User: Which surface does this nanobody cover on its target, a winged helix-turn-helix transcriptional regulator from Roseobacteraceae?

Target: MSTDQTIARSFNALAHPRRVRLFRLLIETPERGTSVTALQIATGFEKAALLHHLTVMERAGLITRRRRGSSVAQAITPGPLAAAMAEVTSLTRSATPAVRAV

Starting nanobody: QVQLQESGGGLVQAGGSLRLSCAASGNISSIYGIGWYRQAPGKEREFVAGIFGGNTHNADSVKGRFTISRDNAKNTVYLQMNSLKPEDTAVYYCAAVLSGAIDAYWGQGTQVTVSS

In silico complex, binder last:
């Protein structure tokens, strides 16, 4: 996957209001993660829609899923998104040198 | 450790109402949210309604008919079920999600049967 594709996928992970809402919930328990049941209770999303959005986030590397007993926990792994944001910020900073001098 | 006890199930005619209760005991201070699920014979357990941080959510199939509410003094969550239909027939389970926990704790379930 190219660098451009990696950046695009990272930003796409949050390019939906429901995924932003899921992200806000998931960062509250970043180390232990959050189960599908907990996310359903918190959002009311239908299971198929919830699983679709989680899959988009997982493919972008924004979450990692772990099976624990009979349940699956979703844990934030923000590294790829943070790296994509840093690269875009760096490019923007190069275009406006006065901001960078601060 | 949390224990959940459902009650209020029974037999009711179509168009009728029931109120389910889910009483929580044990380490209740760590409960994040509580929801109701149901499972009809031969089907997967499905979400019905939930309350999390003071916000309520209902599944589309029960919107306008079911209302979830909480009595903090009694550590009890209620599911008011109105305009019941035969397709609402199921075992209804209460589920609690604890702070810092990955899994839910489940009650034993209560049978709701809606006759036509």
């Amino acid at each position: 996957m190219s660098t451009d594709q990696t950046i695009a996928r990272s930003f796409n992970a949050l390019a939906h209001p429901r995924r932003v809402r899921l992200f806000r919930l998931l960062i509250e328990t970043p180390e232990r993660g959050t189960s599908v049941t907990a996310l359903q209770i918190a959002t009311g999303f239908e299971k198929a829609a919830l699983l679709h959005h989680l899959t988009v986030m997982e493919r972008a590397g924004l979450i990692t899923r772990r099976r624990r007993g009979s349940s699956v926990a979703q844990a934030i792994t923000p590294g790829p998104l943070a790296a994509a944001m840093a690269e875009v910020t760096s490019l923007t900073r190069s275009a406006t040198p006065a901001v960078r001098a601060v | 450790q949390v224990q959940l006890q459902e009650s209020g199930g029974g037999l009711v005619q179509a168009g009728g109402s029931l109120r389910l209760s889910c009483a929580a005991s044990g380490n209740i201070s760590s409960i994040y949210g509580i929801g109701w699920y149901r499972q009809a014979p031969g089907k997967e357990r499905e979400f019905v309604a939930g309350i999390f941080g003071g916000n309520t959510h209902n599944a589309d199939s029960v919107k306008g008919r079911f209302t979830i509410s909480r009595d903090n003094a009694k550590n009890t969550v209620y599911l008011q079920m109105n305009s019941l239909k035969p397709e609402d027939t199921a075992v209804y389970y209460c589920a609690a999600v604890l702070s810092g926990a990955i899994d839910a704790y489940w009650g034993q379930g209560t049978q709701v049967t809606v006759s036509s």

Expert: It covers the target's helix from T37 to T43 and the neighboring loops, reaching L25 and R68. Numbering is sequential along each chain, with no antibody scheme. Every structure and binding effect here is computed, not measured.

User: Binder G50 and G100 graze target I41 and R32, respectively. Could G50L/G100K strengthen binding?

Expert: No, it is predicted to weaken binding greatly. No reliable pose emerges. Leucine may crowd target I41, or lysine may repel target R32.

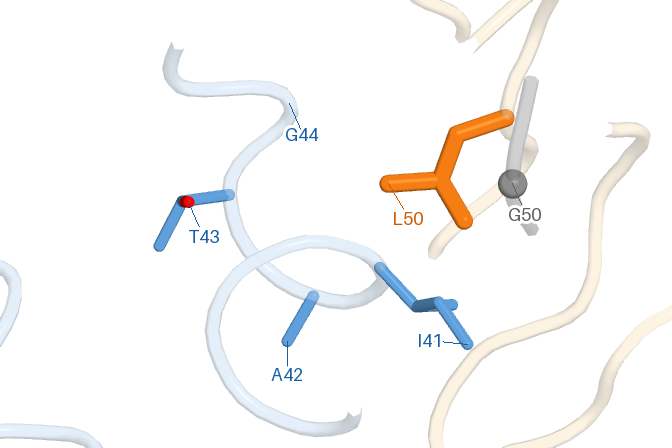
G50L near target I41 to G44, with the old side chain gray, the new one orange and target residues blue. Throughout, dashed lines are the polar contacts of just the one model drawn; a bond that most other predictions lack is treated as absent in the text.

User: Binder V97 rests on target A38 and I41, G35 grazes I41, G100 grazes R32, and Y32 has no steady partner. Would Y32G/G35T/V97L/G100Y hurt binding?

Expert: Yes, it's predicted to hurt. The pose shifts, T35 meets target A42, and L97 moves to target T34. Framework Y37 trades its hold on target T37 and the Q40 side chain for backbone hydrogen bonds, perhaps a poorer fit.

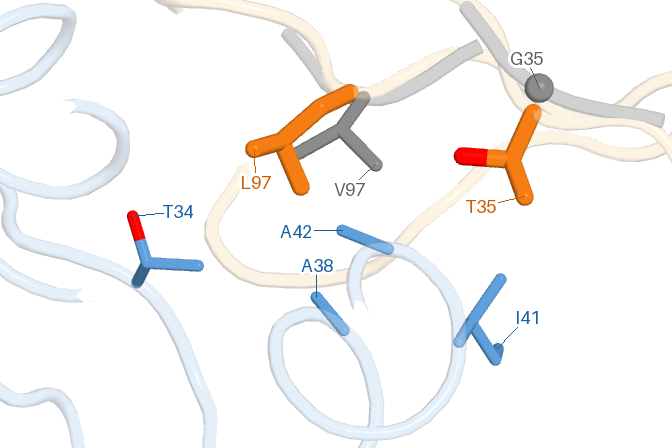
V97L and G35T with target T34, A38, I41 and A42.

User: Binder G33, G35 and I51 all skim target I41, while Y32 is free. Does Y32H/G33F/G35Q/I51V gain or lose affinity?

Expert: It loses much of its predicted affinity and has no dependable pose. Large side chains replacing two glycines may leave no room for the target helix.

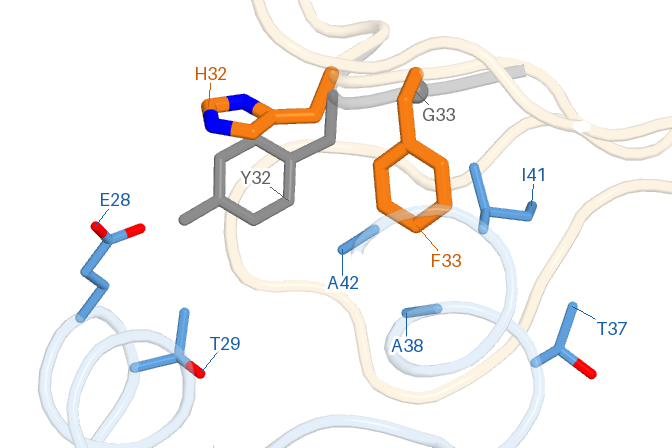
G33F and Y32H near target E28, A38, I41 and A42.

User: What is expected of Y32I/I34T/A104P? Binder Y32 is free, I34 skims target I41, and A104 sits on target T37.

Expert: Improved binding is predicted, so this design becomes the template for further substitutions. The contacts stay much the same and don't explain the gain. Proline might stiffen CDR3 against target T37.

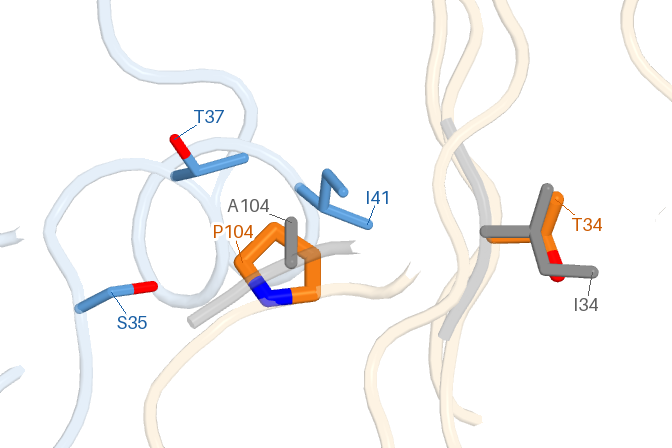
A104P and I34T beside target S35, T37 and I41.

User: Binder G35 and G50 both brush target I41. Could G35L/G50A improve binding?

Expert: No, modelled binding falls steeply, and the pose becomes uncertain. These glycines may provide the hollow that receives target I41, which added carbons would fill.

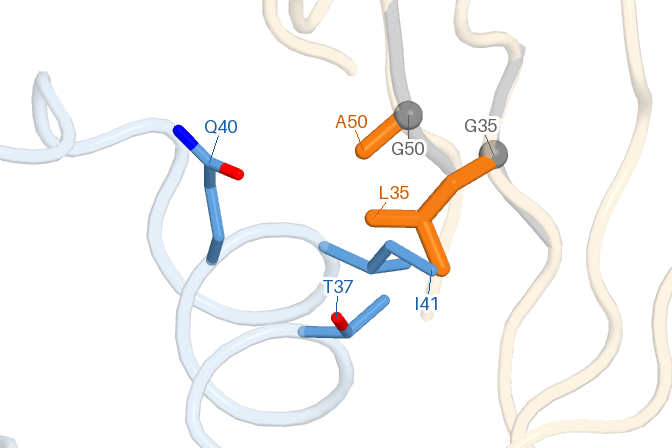
G35L and G50A near target T37, Q40 and I41.

User: Would G33A/V97M weaken binding? Binder G33 grazes target I41, and V97 lies against target A38 and I41.

Expert: No, it is expected to help, and this is the new template. A33 nestles against target I41 and A42, while M97 keeps A38. Binder I102 gains a backbone hydrogen bond with target S35, though F47 leaves I41. The added methyl and flexible methionine plausibly fit the helix more snugly.

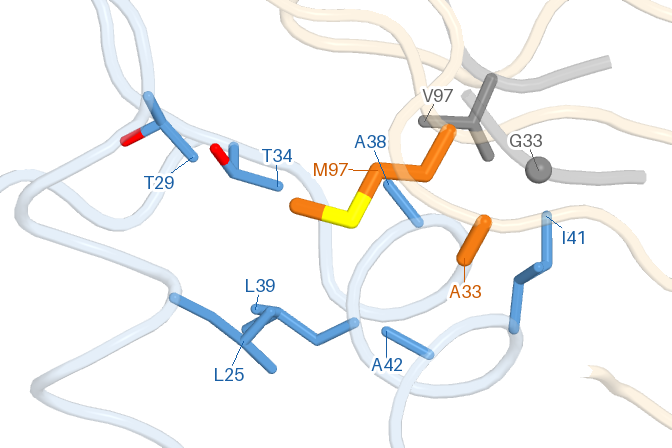
V97M and G33A with target L25, T34, A38, I41 and A42.

User: Binder F52 covers target L25 and A42, and P104 covers T37, A38 and I41. How does F52I/P104G compare with the template?

Expert: Predicted affinity drops sharply. I52 keeps both partners, but G104 hardly reaches the helix. The pose shifts, and binder A33 and Y37 lose packing. Removing both rings probably leaves the helix poorly supported.

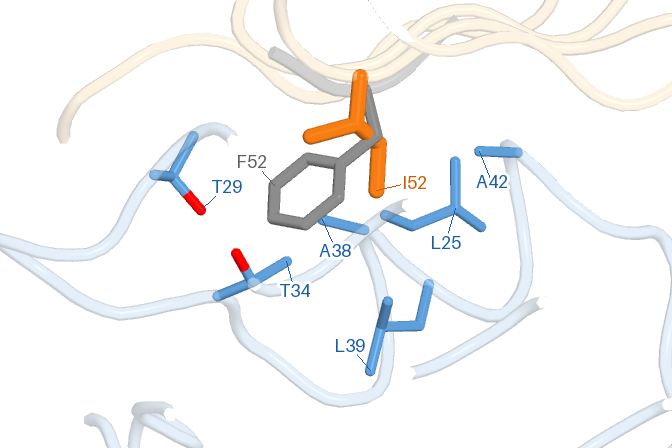
F52I with target L25, A38 and A42.

User: What should come of F52V/D103P? Binder F52 touches target L25 and A42, and D103 hydrogen-bonds to target S71.

Expert: Binding is predicted to be much weaker. V52 retains its partners in a shifted pose, but proline cannot make the bond to target S71. Binder H57 also loses its bond to the target T43 backbone. Reduced bulk and lost hydrogen bonds could both contribute.

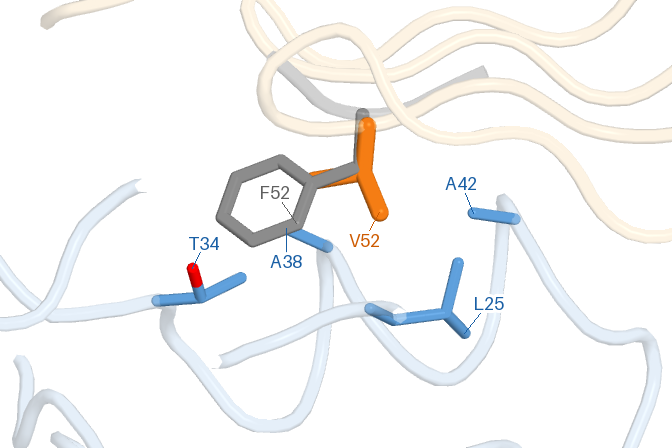
F52V with target L25, T34, A38 and A42.

User: Binder H57 hydrogen-bonds to the backbone of target A42 and T43, and F52 covers L25 and A42. Binder S99 grazes target E28, and A101 grazes target P30 and G33. Could F52L/H57E/S99R/A101D boost binding?

Expert: No, a large loss is predicted. E57 and R99 form salt bridges with target R21 and E28, but the backbone bonds go. L52 leaves target A42, and binder A33 leaves I41. Exposed charge pairs may not repay lost packing.

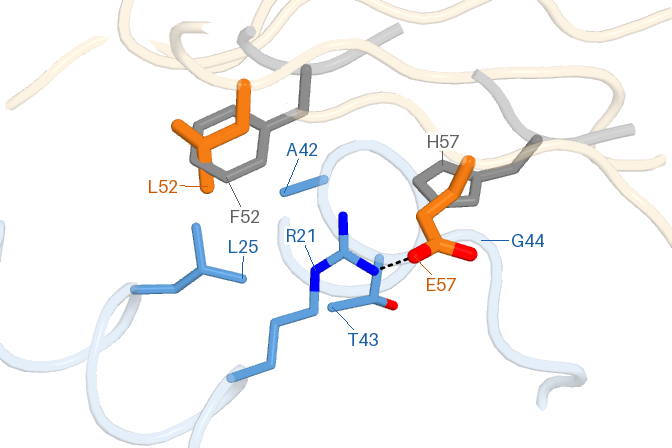
H57E and F52L with target R21, L25, A42 and T43.

User: Binder A33 rests on target I41 and A42, A95 skims I41, H57 bonds to the A42 and T43 backbone, and D103 bonds to S71. Would A33S/H57V/A95S/D103S hurt?

Expert: Yes, it's predicted to hurt badly. The pose moves, S33 bonds to the target A38 backbone, V57 lies against target R21 and T43, and S103 has no partner. Binder Y37 loses its packing on target T37 and I41. Serines may suit this largely nonpolar patch poorly.

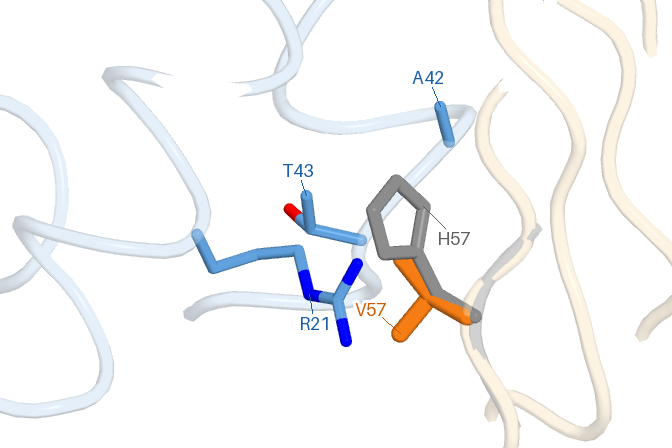
H57V with target R21, A42 and T43.

User: Binder I32 brushes target L25, and D103 bonds to target S71. Does I32E/D103Y gain or lose affinity?

Expert: Neither; predicted affinity is about level, and the template stays. In a shifted pose, E32 forms a salt bridge with target R32 while Y103 loses S71. The two effects may cancel.

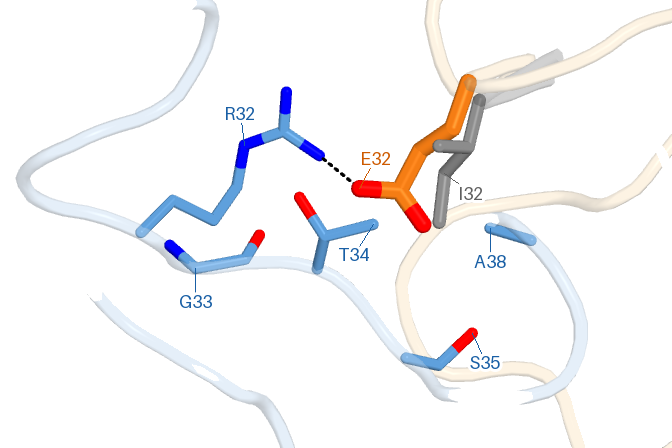
I32E with target R32, T34 and S35.

User: What is the outlook for G35R/G50P/S99W/P104F? Binder G35 and G50 skim target I41, S99 skims E28, and P104 covers T37, A38 and I41.

Expert: Binding is expected to be far weaker, with no trustworthy pose. All four substitutions add bulk, and crowding around target I41 is a plausible cause.

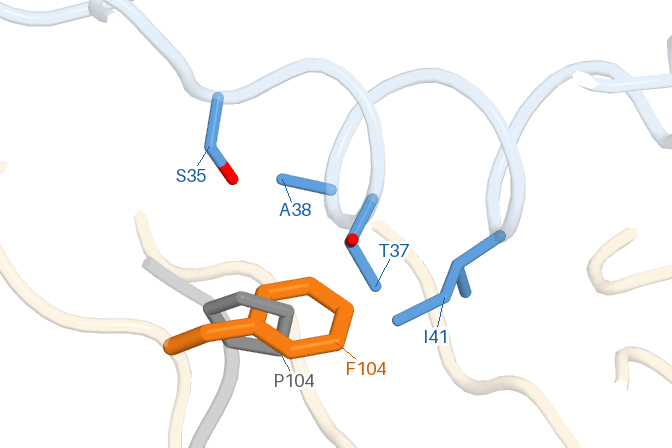
P104F near target T37, A38 and I41.

User: Could I28T/A101V raise affinity? Binder I28 has no steady partner, and A101 grazes target P30 and G33.

Expert: No, computed binding stays about level, so the template is unchanged. T28 remains free and V101 only brushes the target loop, suggesting both are peripheral.

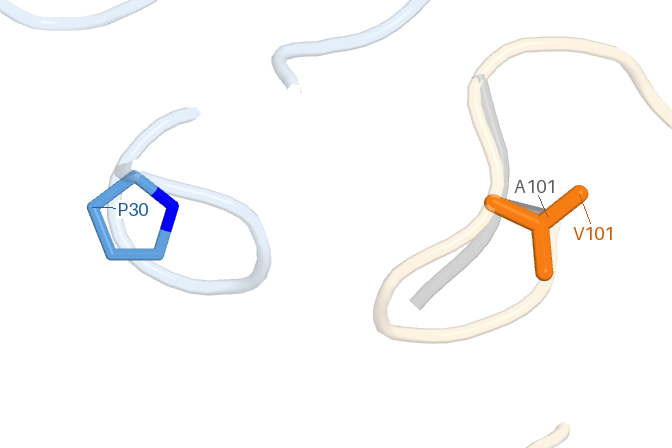
A101V beside target P30.

User: Binder T34 skims target I41, F52 covers L25 and A42, H57 bonds to the A42 and T43 backbone, and S99 grazes E28. Would T34L/F52Y/H57S/S99R impair binding?

Expert: No, it is predicted to help, and it becomes the template. Y52 keeps the ring's packing and hydrogen-bonds to target E28, which also forms a salt bridge with R99. L34 still skims the target, and S57 gives up the backbone bonds. Engaging E28 with packing intact may explain the gain, though S99R also appeared in a design predicted to be much weaker.

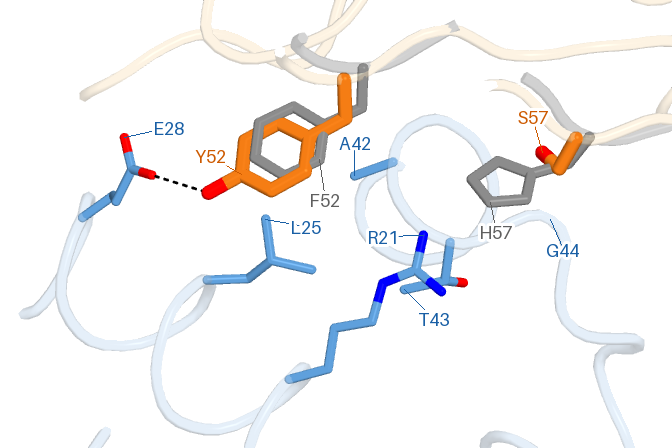
F52Y and H57S with target L25, E28, A42 and T43.

User: Binder Y52 covers target L25 and A42 and bonds to E28, while D103 now bonds to target S35 and S71. Which way does Y52V/D103F move affinity?

Expert: Predicted affinity falls a long way. V52 keeps only target A42, and F103 lies against target S35, R68 and S71 without hydrogen bonds. Since a design with tyrosine at 103 held level, losing the ring at 52 is the likelier cause.

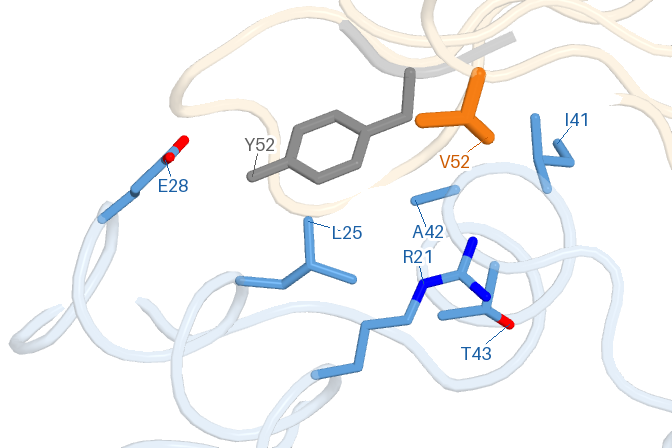
Y52V with target L25, E28 and A42.

User: What is expected of G35K/I102N? Binder G35 grazes target I41. Binder I102 lies among target R32, S35, R68 and A73, its backbone bonding to S35.

Expert: Severely diminished binding is predicted, with no credible pose. Lysine may crowd target I41, and asparagine would weaken the nonpolar packing at 102. Either could be responsible.

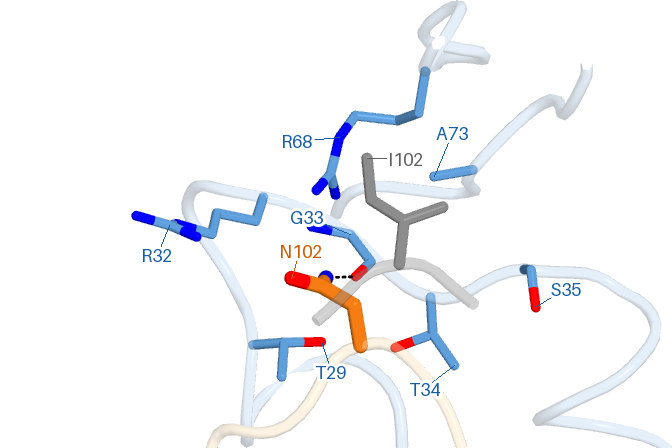
I102N with target R32, S35, R68 and A73.

User: Which design is best overall?

Expert: The one combining Y32I/G33A/I34L/F52Y/H57S/V97M/S99R/A104P. It is predicted to bind far better than the start, with a confidently modelled interface.

Final nanobody: QVQLQESGGGLVQAGGSLRLSCAASGNISSIIALGWYRQAPGKEREFVAGIYGGNTSNADSVKGRFTISRDNAKNTVYLQMNSLKPEDTAVYYCAAMLRGAIDPYWGQGTQVTVSS

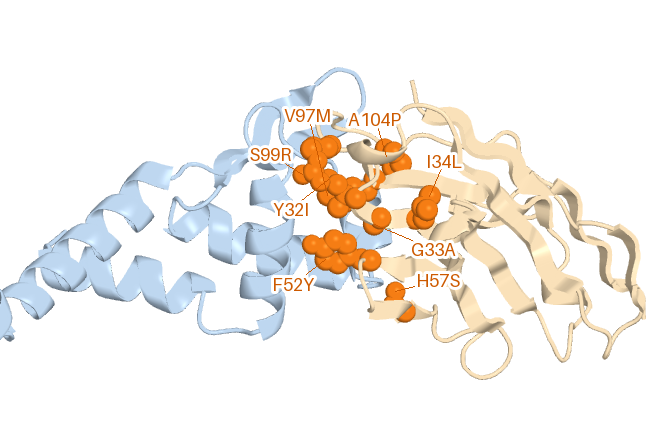
The final complex, with the target pale blue, the binder pale orange and side chains that differ from the start as orange spheres.

User: What does this target want from a binder?

Expert: The predictions favor close packing around the target's T37 to A42 stretch, supplied by small A33, flexible M97, compact P104 and framework Y37 and F47. They favor an aromatic ring at binder 52 over target L25 and A42, with Y52 and R99 engaging target E28. Nonpolar I102 and polar D103 hold the region around target S35, R68 and S71.

They disfavor replacing binder G35 or G50, or putting an aliphatic residue at 52, since every such design is predicted to be weaker. Extra salt bridges seem not to compensate for disturbed packing. Substitutions always came in groups, so each position's role remains an inference.